A binder to this site on a bacterial monooxygenase has to reconcile two kinds of chemistry. Aromatic and aliphatic side chains from the target's helices and strands offer nonpolar surface to bury, but they lie among charged groups of both signs, which are costly to take out of water without a partner. The binder here is a nanobody, numbered sequentially along its chain. Every structure described, and every gain, loss or tie, is a computational estimate rather than a measurement.

Target sequence: MSLHVVAELRAASGQEDRLRTTLEALIEPSLAEEGAISYQPFVDPNDPRHWVMVEEWTDNDALEAHFRTPHFQHAAKVLEDVLAEPLVVRRLTPA

Starting nanobody: EVQLVESGGGLVQTGDSLRLSCAASGSSGIIFLMAWFRQAPGKQRELVARVFNDGDIDYADFAKVRFTISRDTAKQTVYLQMSSLRPEDTAVYYCAVRDGYYRYWGQGTQVTVSS

This is the structural model for those sequences.
Amino acid sequence: MSLHVVAELRAASGQEDRLRTTLEALIEPSLAEEGAISYQPFVDPNDPRHWVMVEEWTDNDALEAHFRTPHFQHAAKVLEDVLAEPLVVRRLTPA
Amino acid sequence: EVQLVESGGGLVQTGDSLRLSCAASGSSGIIFLMAWFRQAPGKQRELVARVFNDGDIDYADFAKVRFTISRDTAKQTVYLQMSSLRPEDTAVYYCAVRDGYYRYWGQGTQVTVSS
């Protein structure tokens, strides 16, 4: 059963470009992971500091492997400094 | 999912030292970051120090000289050695970790520094 993830991110004032570049840099390496089905950022057209990552992984083990990658760990470190508030994450399965 | 147990707080006098510890359990992944925060009465919670799984350490300015953070990766435990304590250090000290996308908080340990 595939695992869907929705993560909402909001940049701190002045950190909008760092958030964007960090999330954009994650796309290609994340899609190259064996268990990645989809990995796509979205930006809120009414608030360009508000981003949503929509992801799909083959299973929970694939998501755990994603957390161990150098590209995820680098991004996570940058995100500690650029987010205005804690990210909001939901893990979902298809209805 | 991740559970955090802080210990080591208490009532001490100005100039004393304390060592806080926080043990993490229940992680099914990699604990990327372990950190200490504190919250004094009427103030917002503030970072004291953090250590990443690659060994990088950051300190708040007030902590750089008097406090030392360290991590025992095998025990999934983070420590805060606090020296030369002052009444201004009185706060509830919270352990925090990042595991994957999620941040987890301990329930806190009280540190009270009397004059």

In the starting model, the nanobody's CDR1 and CDR2 lie along the target's helical surface, while Tyr101 of CDR3 reaches among the target's Val5, Glu55, Phe67, Phe72 and Val89. Each mutant is made from, and compared with, the best design so far, called the working design. Substitutions always refer to the nanobody.

Given Phe52 to Asn in CDR2, the model expects greatly diminished binding. The ring rests against the target's Lys77, whereas the mutant cannot be placed reliably at all. A small amide is presumably a poor cover for the hydrocarbon stem of a lysine.

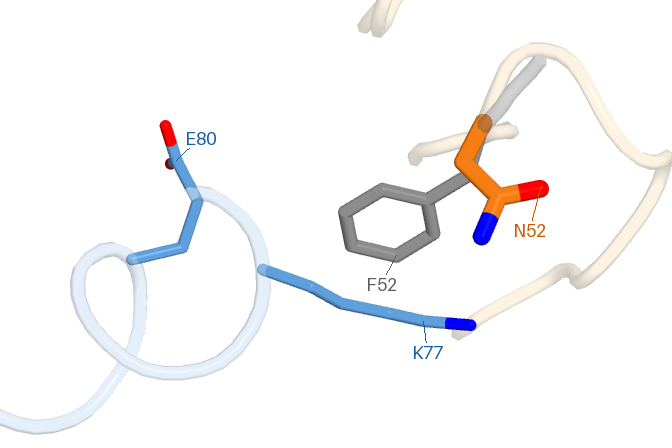
Phe52 to Asn, laid onto the earlier pose near Lys77 and Glu80, with the old side chain gray, the new one orange and target residues blue. The close-ups each come from a single predicted structure, whose polar contacts are dashed; some don't hold up in repeat predictions, and the text doesn't count them.

The mutant combining Ser28 to Thr, Phe32 to Leu and Tyr102 to Asp is predicted to be a better binder, and becomes the working design. In CDR1, Thr28 gives up the serine's hydrogen bond to the target's Glu64, and Leu32 meets Phe72 and Gln73 where the phenylalanine met Ala76. In CDR3, Asp102 replaces packing against Val89 and Arg91 with a salt bridge to that arginine. The nanobody's Ile30 also gains contact with Phe67, and its Asp99 no longer sits near the like-charged Glu64. Better charge matching is plausible, but no single substitution can be credited.

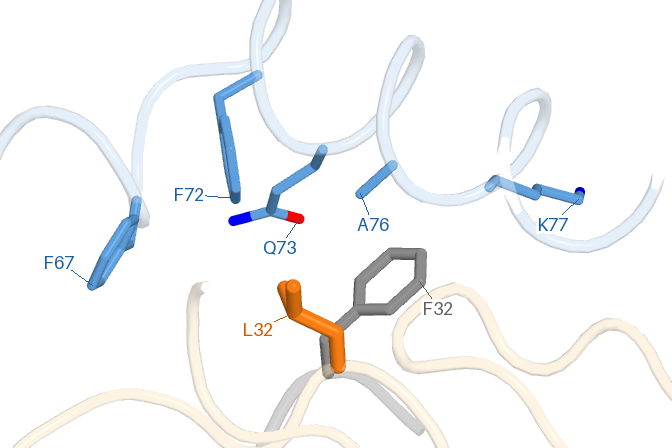
Phe32 to Leu, with the target's Phe67, Phe72, Gln73, Ala76 and Lys77.

With Arg50 to Asp, predicted affinity decreases. The CDR2 arginine forms a salt bridge with the target's Asp81, while the aspartate finds no lasting partner, and Ile30 loses its contact with Phe67. The acidic patch at Glu80 and Asp81 appears to prefer a positive neighbor.

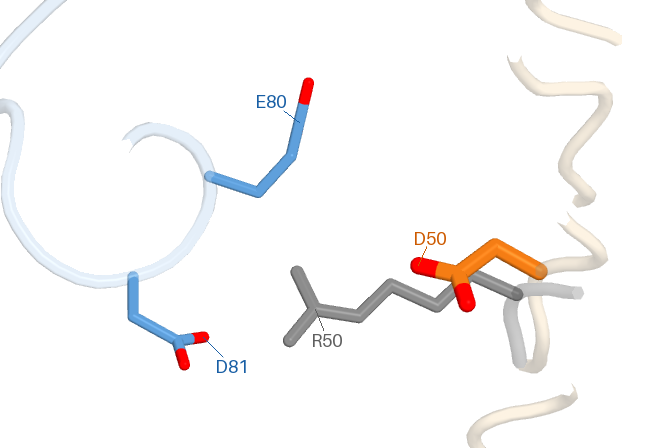
Arg50 to Asp, near the target's Glu80 and Asp81.

The mutant carrying Phe52 to Gln, Asp54 to Glu and Arg98 to Lys is dropped, with much weaker binding predicted. Gln52 retains the target's Lys77 but not Glu80, both of which the ring touches in the working design. Glu54 keeps its charge yet loses the salt bridge to Lys77, whereas Lys98 in CDR3 preserves the bridge to Glu80. The changed contacts point toward CDR2, without separating its substitutions.

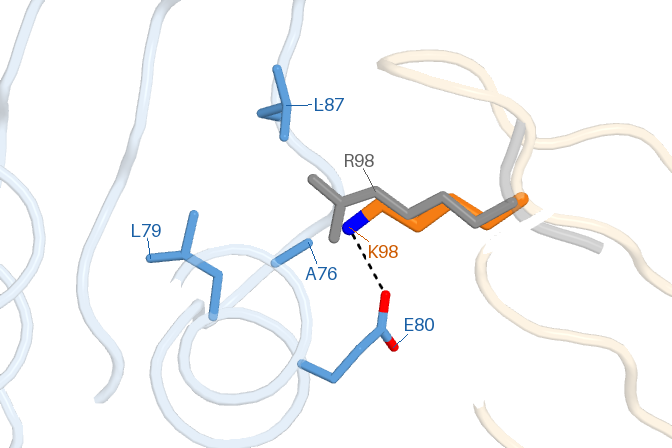
Arg98 to Lys, with the target's Ala76, Leu79, Glu80 and Leu87.

Given Phe52 to Ile, Arg98 to Gln and Tyr101 to Leu, the model expects far poorer binding and offers no dependable arrangement of the complex. The mutant removes the ring beside the target's Lys77, the charge paired with Glu80, and the phenol bonded to Glu55. Any of these losses could contribute.

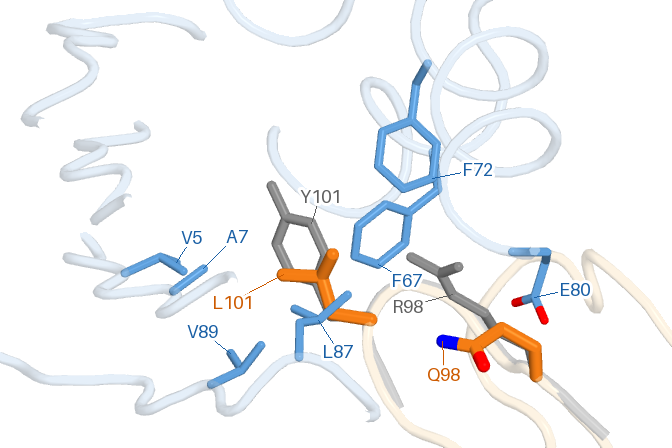
Tyr101 to Leu and Arg98 to Gln, laid onto the earlier pose near the target's Val5, Phe67, Phe72, Glu80, Leu87 and Val89.

Arg103 to Ser, in CDR3, is predicted to improve binding and is carried forward. The arginine's salt bridge to the target's Glu80 disappears, and the serine only brushes Pro86, so the contacts do not explain the gain. Since the nanobody's Arg98 already pairs with Glu80, another arginine may be redundant.

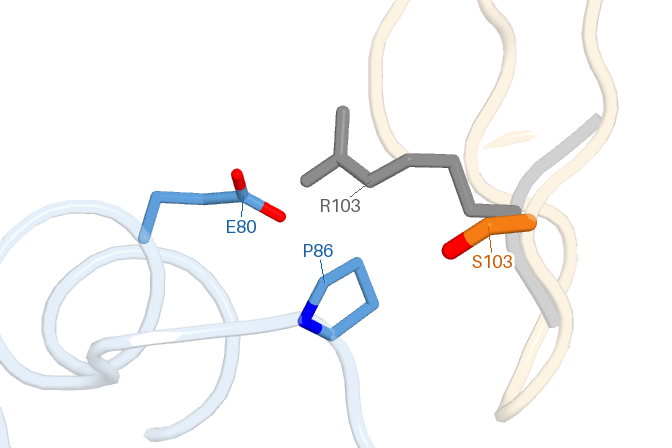
Arg103 to Ser, with the target's Glu80 and Pro86.

With Asp102 to His, predicted affinity is roughly maintained, and the working design keeps its aspartate. The bridge to the target's Arg91 gives way to glancing contact with Leu87 and Val88. The nanobody's Tyr101 shifts its hydrogen bond from Glu55 to Glu64 and trades Val5 for Leu63, while Ile30 gains Arg68 and Phe52 loses Glu80. These exchanges may offset one another, and the Arg91 bridge seems dispensable.

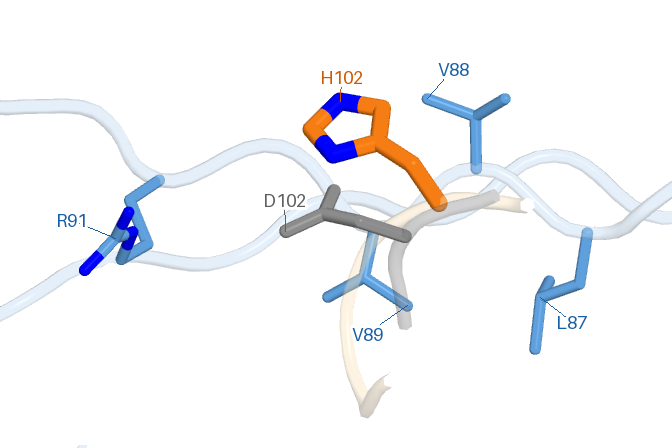
Asp102 to His, with the target's Leu87, Val88, Val89 and Arg91.

The mutant with Arg50 to Tyr, Gly100 to Ala and Ser103 to Thr is discarded, as it is expected to bind far less well. No trustworthy binding geometry emerges. Losing the bridge to the target's Asp81 is a likely cost, given the earlier result at position 50. Added methyl groups might also crowd CDR3, where Gly100 grazes Phe67 and Phe72 and Ser103 lies near Pro86.

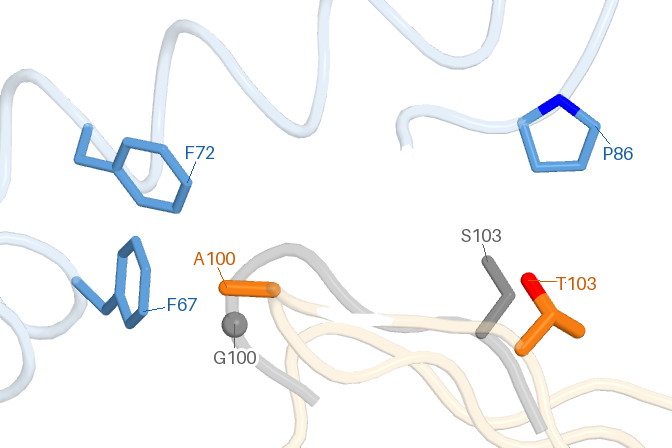
Gly100 to Ala and Ser103 to Thr, with the target's Phe67, Phe72 and Pro86.

Given Leu32 to Ile, Phe52 to Trp and Arg98 to Trp, the model expects sharply diminished binding. Ile32 exchanges the target's Gln73 for Phe67, Trp52 adds Ala76, and Trp98 lies against Phe72, Ala76 and Leu87 instead of bridging to Glu80. The nanobody shifts as a whole. Its Ile30 and Arg50 make new contacts, but Leu33 leaves Glu80, and Tyr101 loses Val5 and its bond to Glu55. The extra nonpolar contact apparently fails to repay this disruption, whichever substitution causes it.

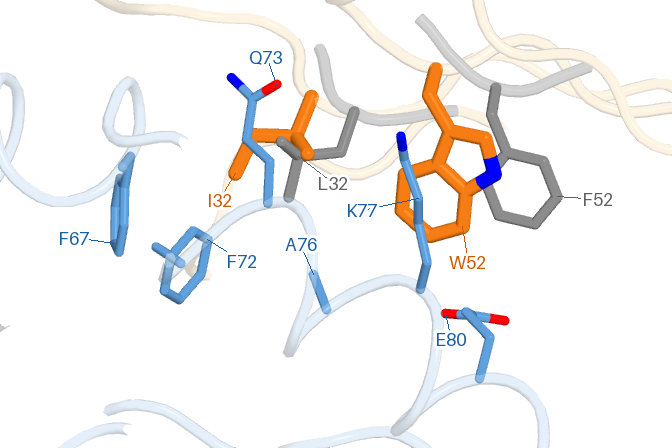
Phe52 to Trp and Leu32 to Ile, with the target's Phe67, Phe72, Gln73, Ala76, Lys77 and Glu80.

Combining Ile30 to Val, Phe52 to Arg and Asp56 to Gly is expected to make a much worse binder, and its position on the target is uncertain. The side chain touching the target's Phe67 shortens, while beside Lys77 a ring becomes a positive charge and a salt-bridging carboxylate vanishes. Repulsion from the lysine is a reasonable but untested explanation.

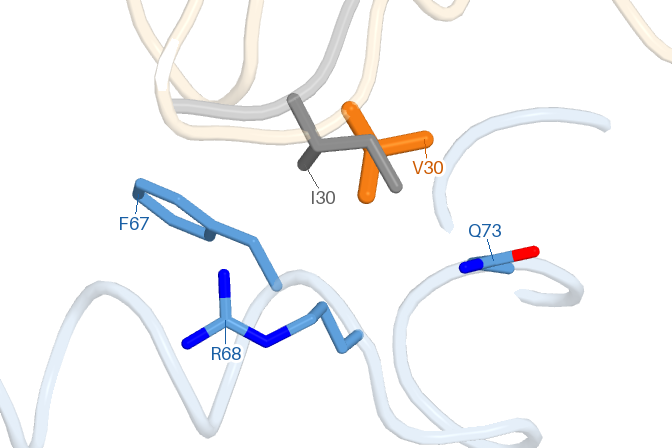
Ile30 to Val, with the target's Phe67, Arg68 and Gln73.

With Phe52 to Leu alone, predicted affinity falls steeply. Leucine still touches the target's Lys77 but no longer reaches Glu80. Hydrophobicity therefore seems insufficient here, and the breadth of a flat ring may matter.

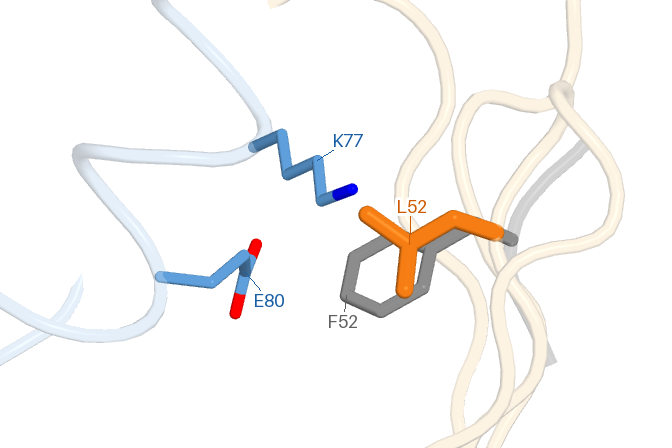
Phe52 to Leu, with the target's Lys77 and Glu80.

The Ile30 to Val mutant brings neither gain nor loss in predicted binding, and is not retained. Valine keeps the contact with the target's Phe67 and also meets Arg68. This tolerance suggests that the earlier mutant containing Val30 suffers mainly from its CDR2 substitutions.

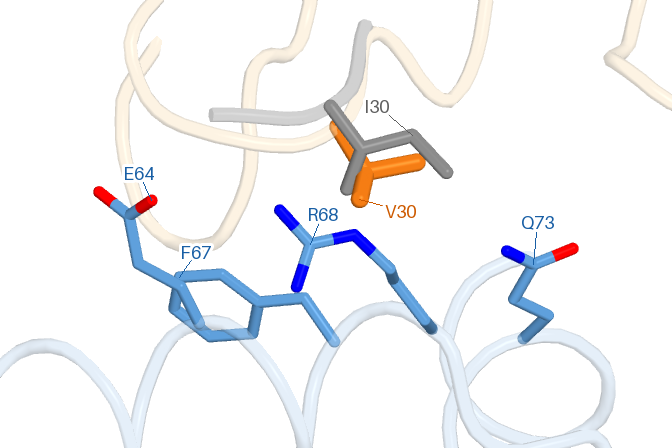
Ile30 to Val, with the target's Glu64, Phe67, Arg68 and Gln73.

Given Ser103 to Ala, the model expects weaker binding. The light touch on the target's Pro86 is lost, as is the hydrogen bond from the nanobody's Asn53 to Gln73, although Ile30 gains Arg68. Serine thus outperforms both arginine and alanine, perhaps because a small polar group suits the loop, but the contacts give no clear reason.

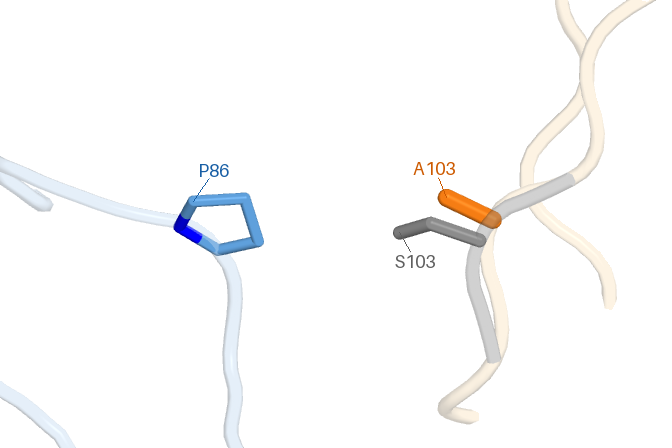
Ser103 to Ala, beside the target's Pro86.

Tyr101 to Phe is predicted to yield a worse binder. The ring stays among the target's Val5, Phe67, Phe72, Leu87 and Val89 and adds Leu63, while Ile30 gains Arg68. Without a hydroxyl, however, it cannot hydrogen-bond to Glu55. A polar partner for that hydroxyl seems valuable, consistent with the neutral His102 mutant, in which the tyrosine bonds to Glu64 instead.

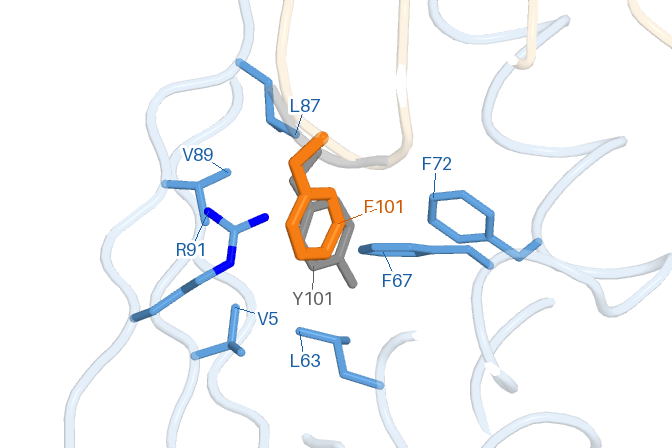
Tyr101 to Phe, among the target's Val5, Leu63, Phe67, Phe72, Leu87, Val89 and Arg91.

With Phe52 to Val, predicted affinity drops greatly, and the model settles on no credible placement. The short, branched side chain presumably cannot span the target's Lys77 and Glu80 as the ring does.

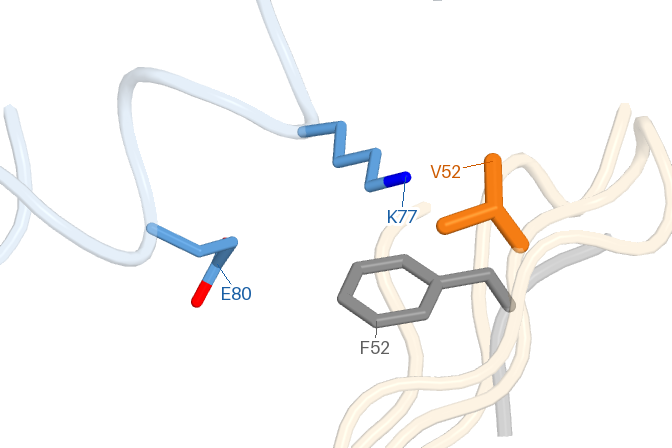
Phe52 to Val, with the target's Lys77 and Glu80.

The Phe52 to Trp mutant is kept, with stronger binding predicted. The indole retains the target's Lys77 and Glu80 and extends to Ala76. The nanobody's Ile30 gains Arg68, while Asn53 loses its bond to Gln73 and Asp56 keeps only its salt bridge with Lys77. Broader coverage of the helix probably outweighs these losses. The earlier decline with Trp52 therefore likely arises from Ile32, Trp98 or their combination with it.

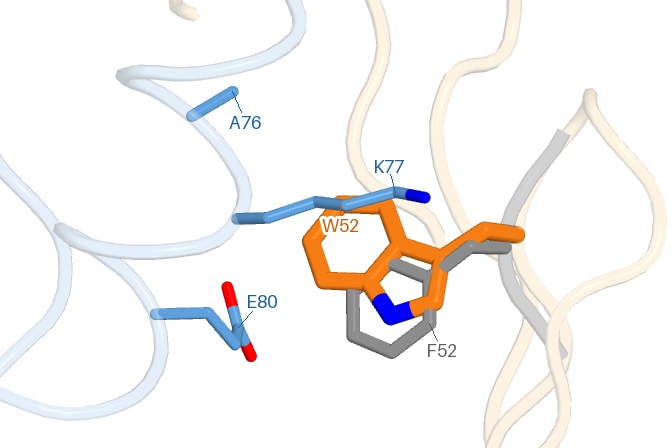
Phe52 to Trp, with the target's Ala76, Lys77 and Glu80.

This mutant is the best design overall, with a confidently modelled interface and far better predicted binding than the start. It carries Ser28 to Thr, Phe32 to Leu, Phe52 to Trp, Tyr102 to Asp and Arg103 to Ser.

Final nanobody: EVQLVESGGGLVQTGDSLRLSCAASGSTGIILLMAWFRQAPGKQRELVARVWNDGDIDYADFAKVRFTISRDTAKQTVYLQMSSLRPEDTAVYYCAVRDGYDSYWGQGTQVTVSS

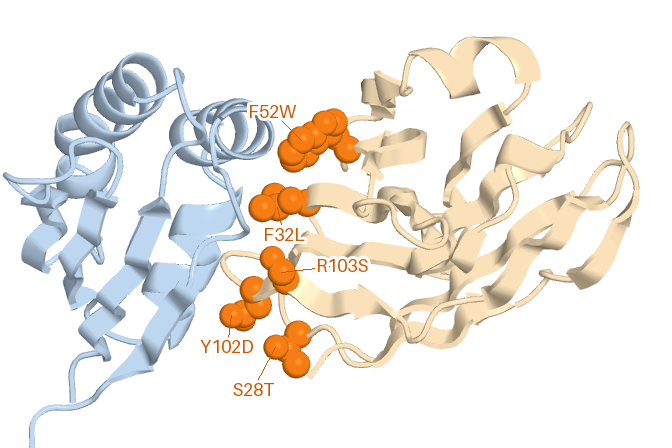
The final complex, with the target pale blue, the nanobody pale orange and side chains that differ from the start as orange spheres.

The predictions favor an interface built around aromatic residues at nanobody positions 52 and 101. Position 52 needs a broad ring, preferably tryptophan, over the target's Ala76, Lys77 and Glu80. Position 101 does best with tyrosine, which fills the nonpolar pocket and bonds to Glu55. Around these, Arg50 is favored opposite the target's Asp81. Asp54 and Asp56 pair with Lys77, and Arg98 with Glu80, although none is tested alone. Serine is preferred at 103, while position 30 accepts isoleucine or valine and position 102 aspartate or histidine. The changes to avoid are a nonaromatic side chain at 52, an acid at 50, loss of the hydroxyl at 101 or 103, and, more tentatively, bulk at 98 in place of the charge.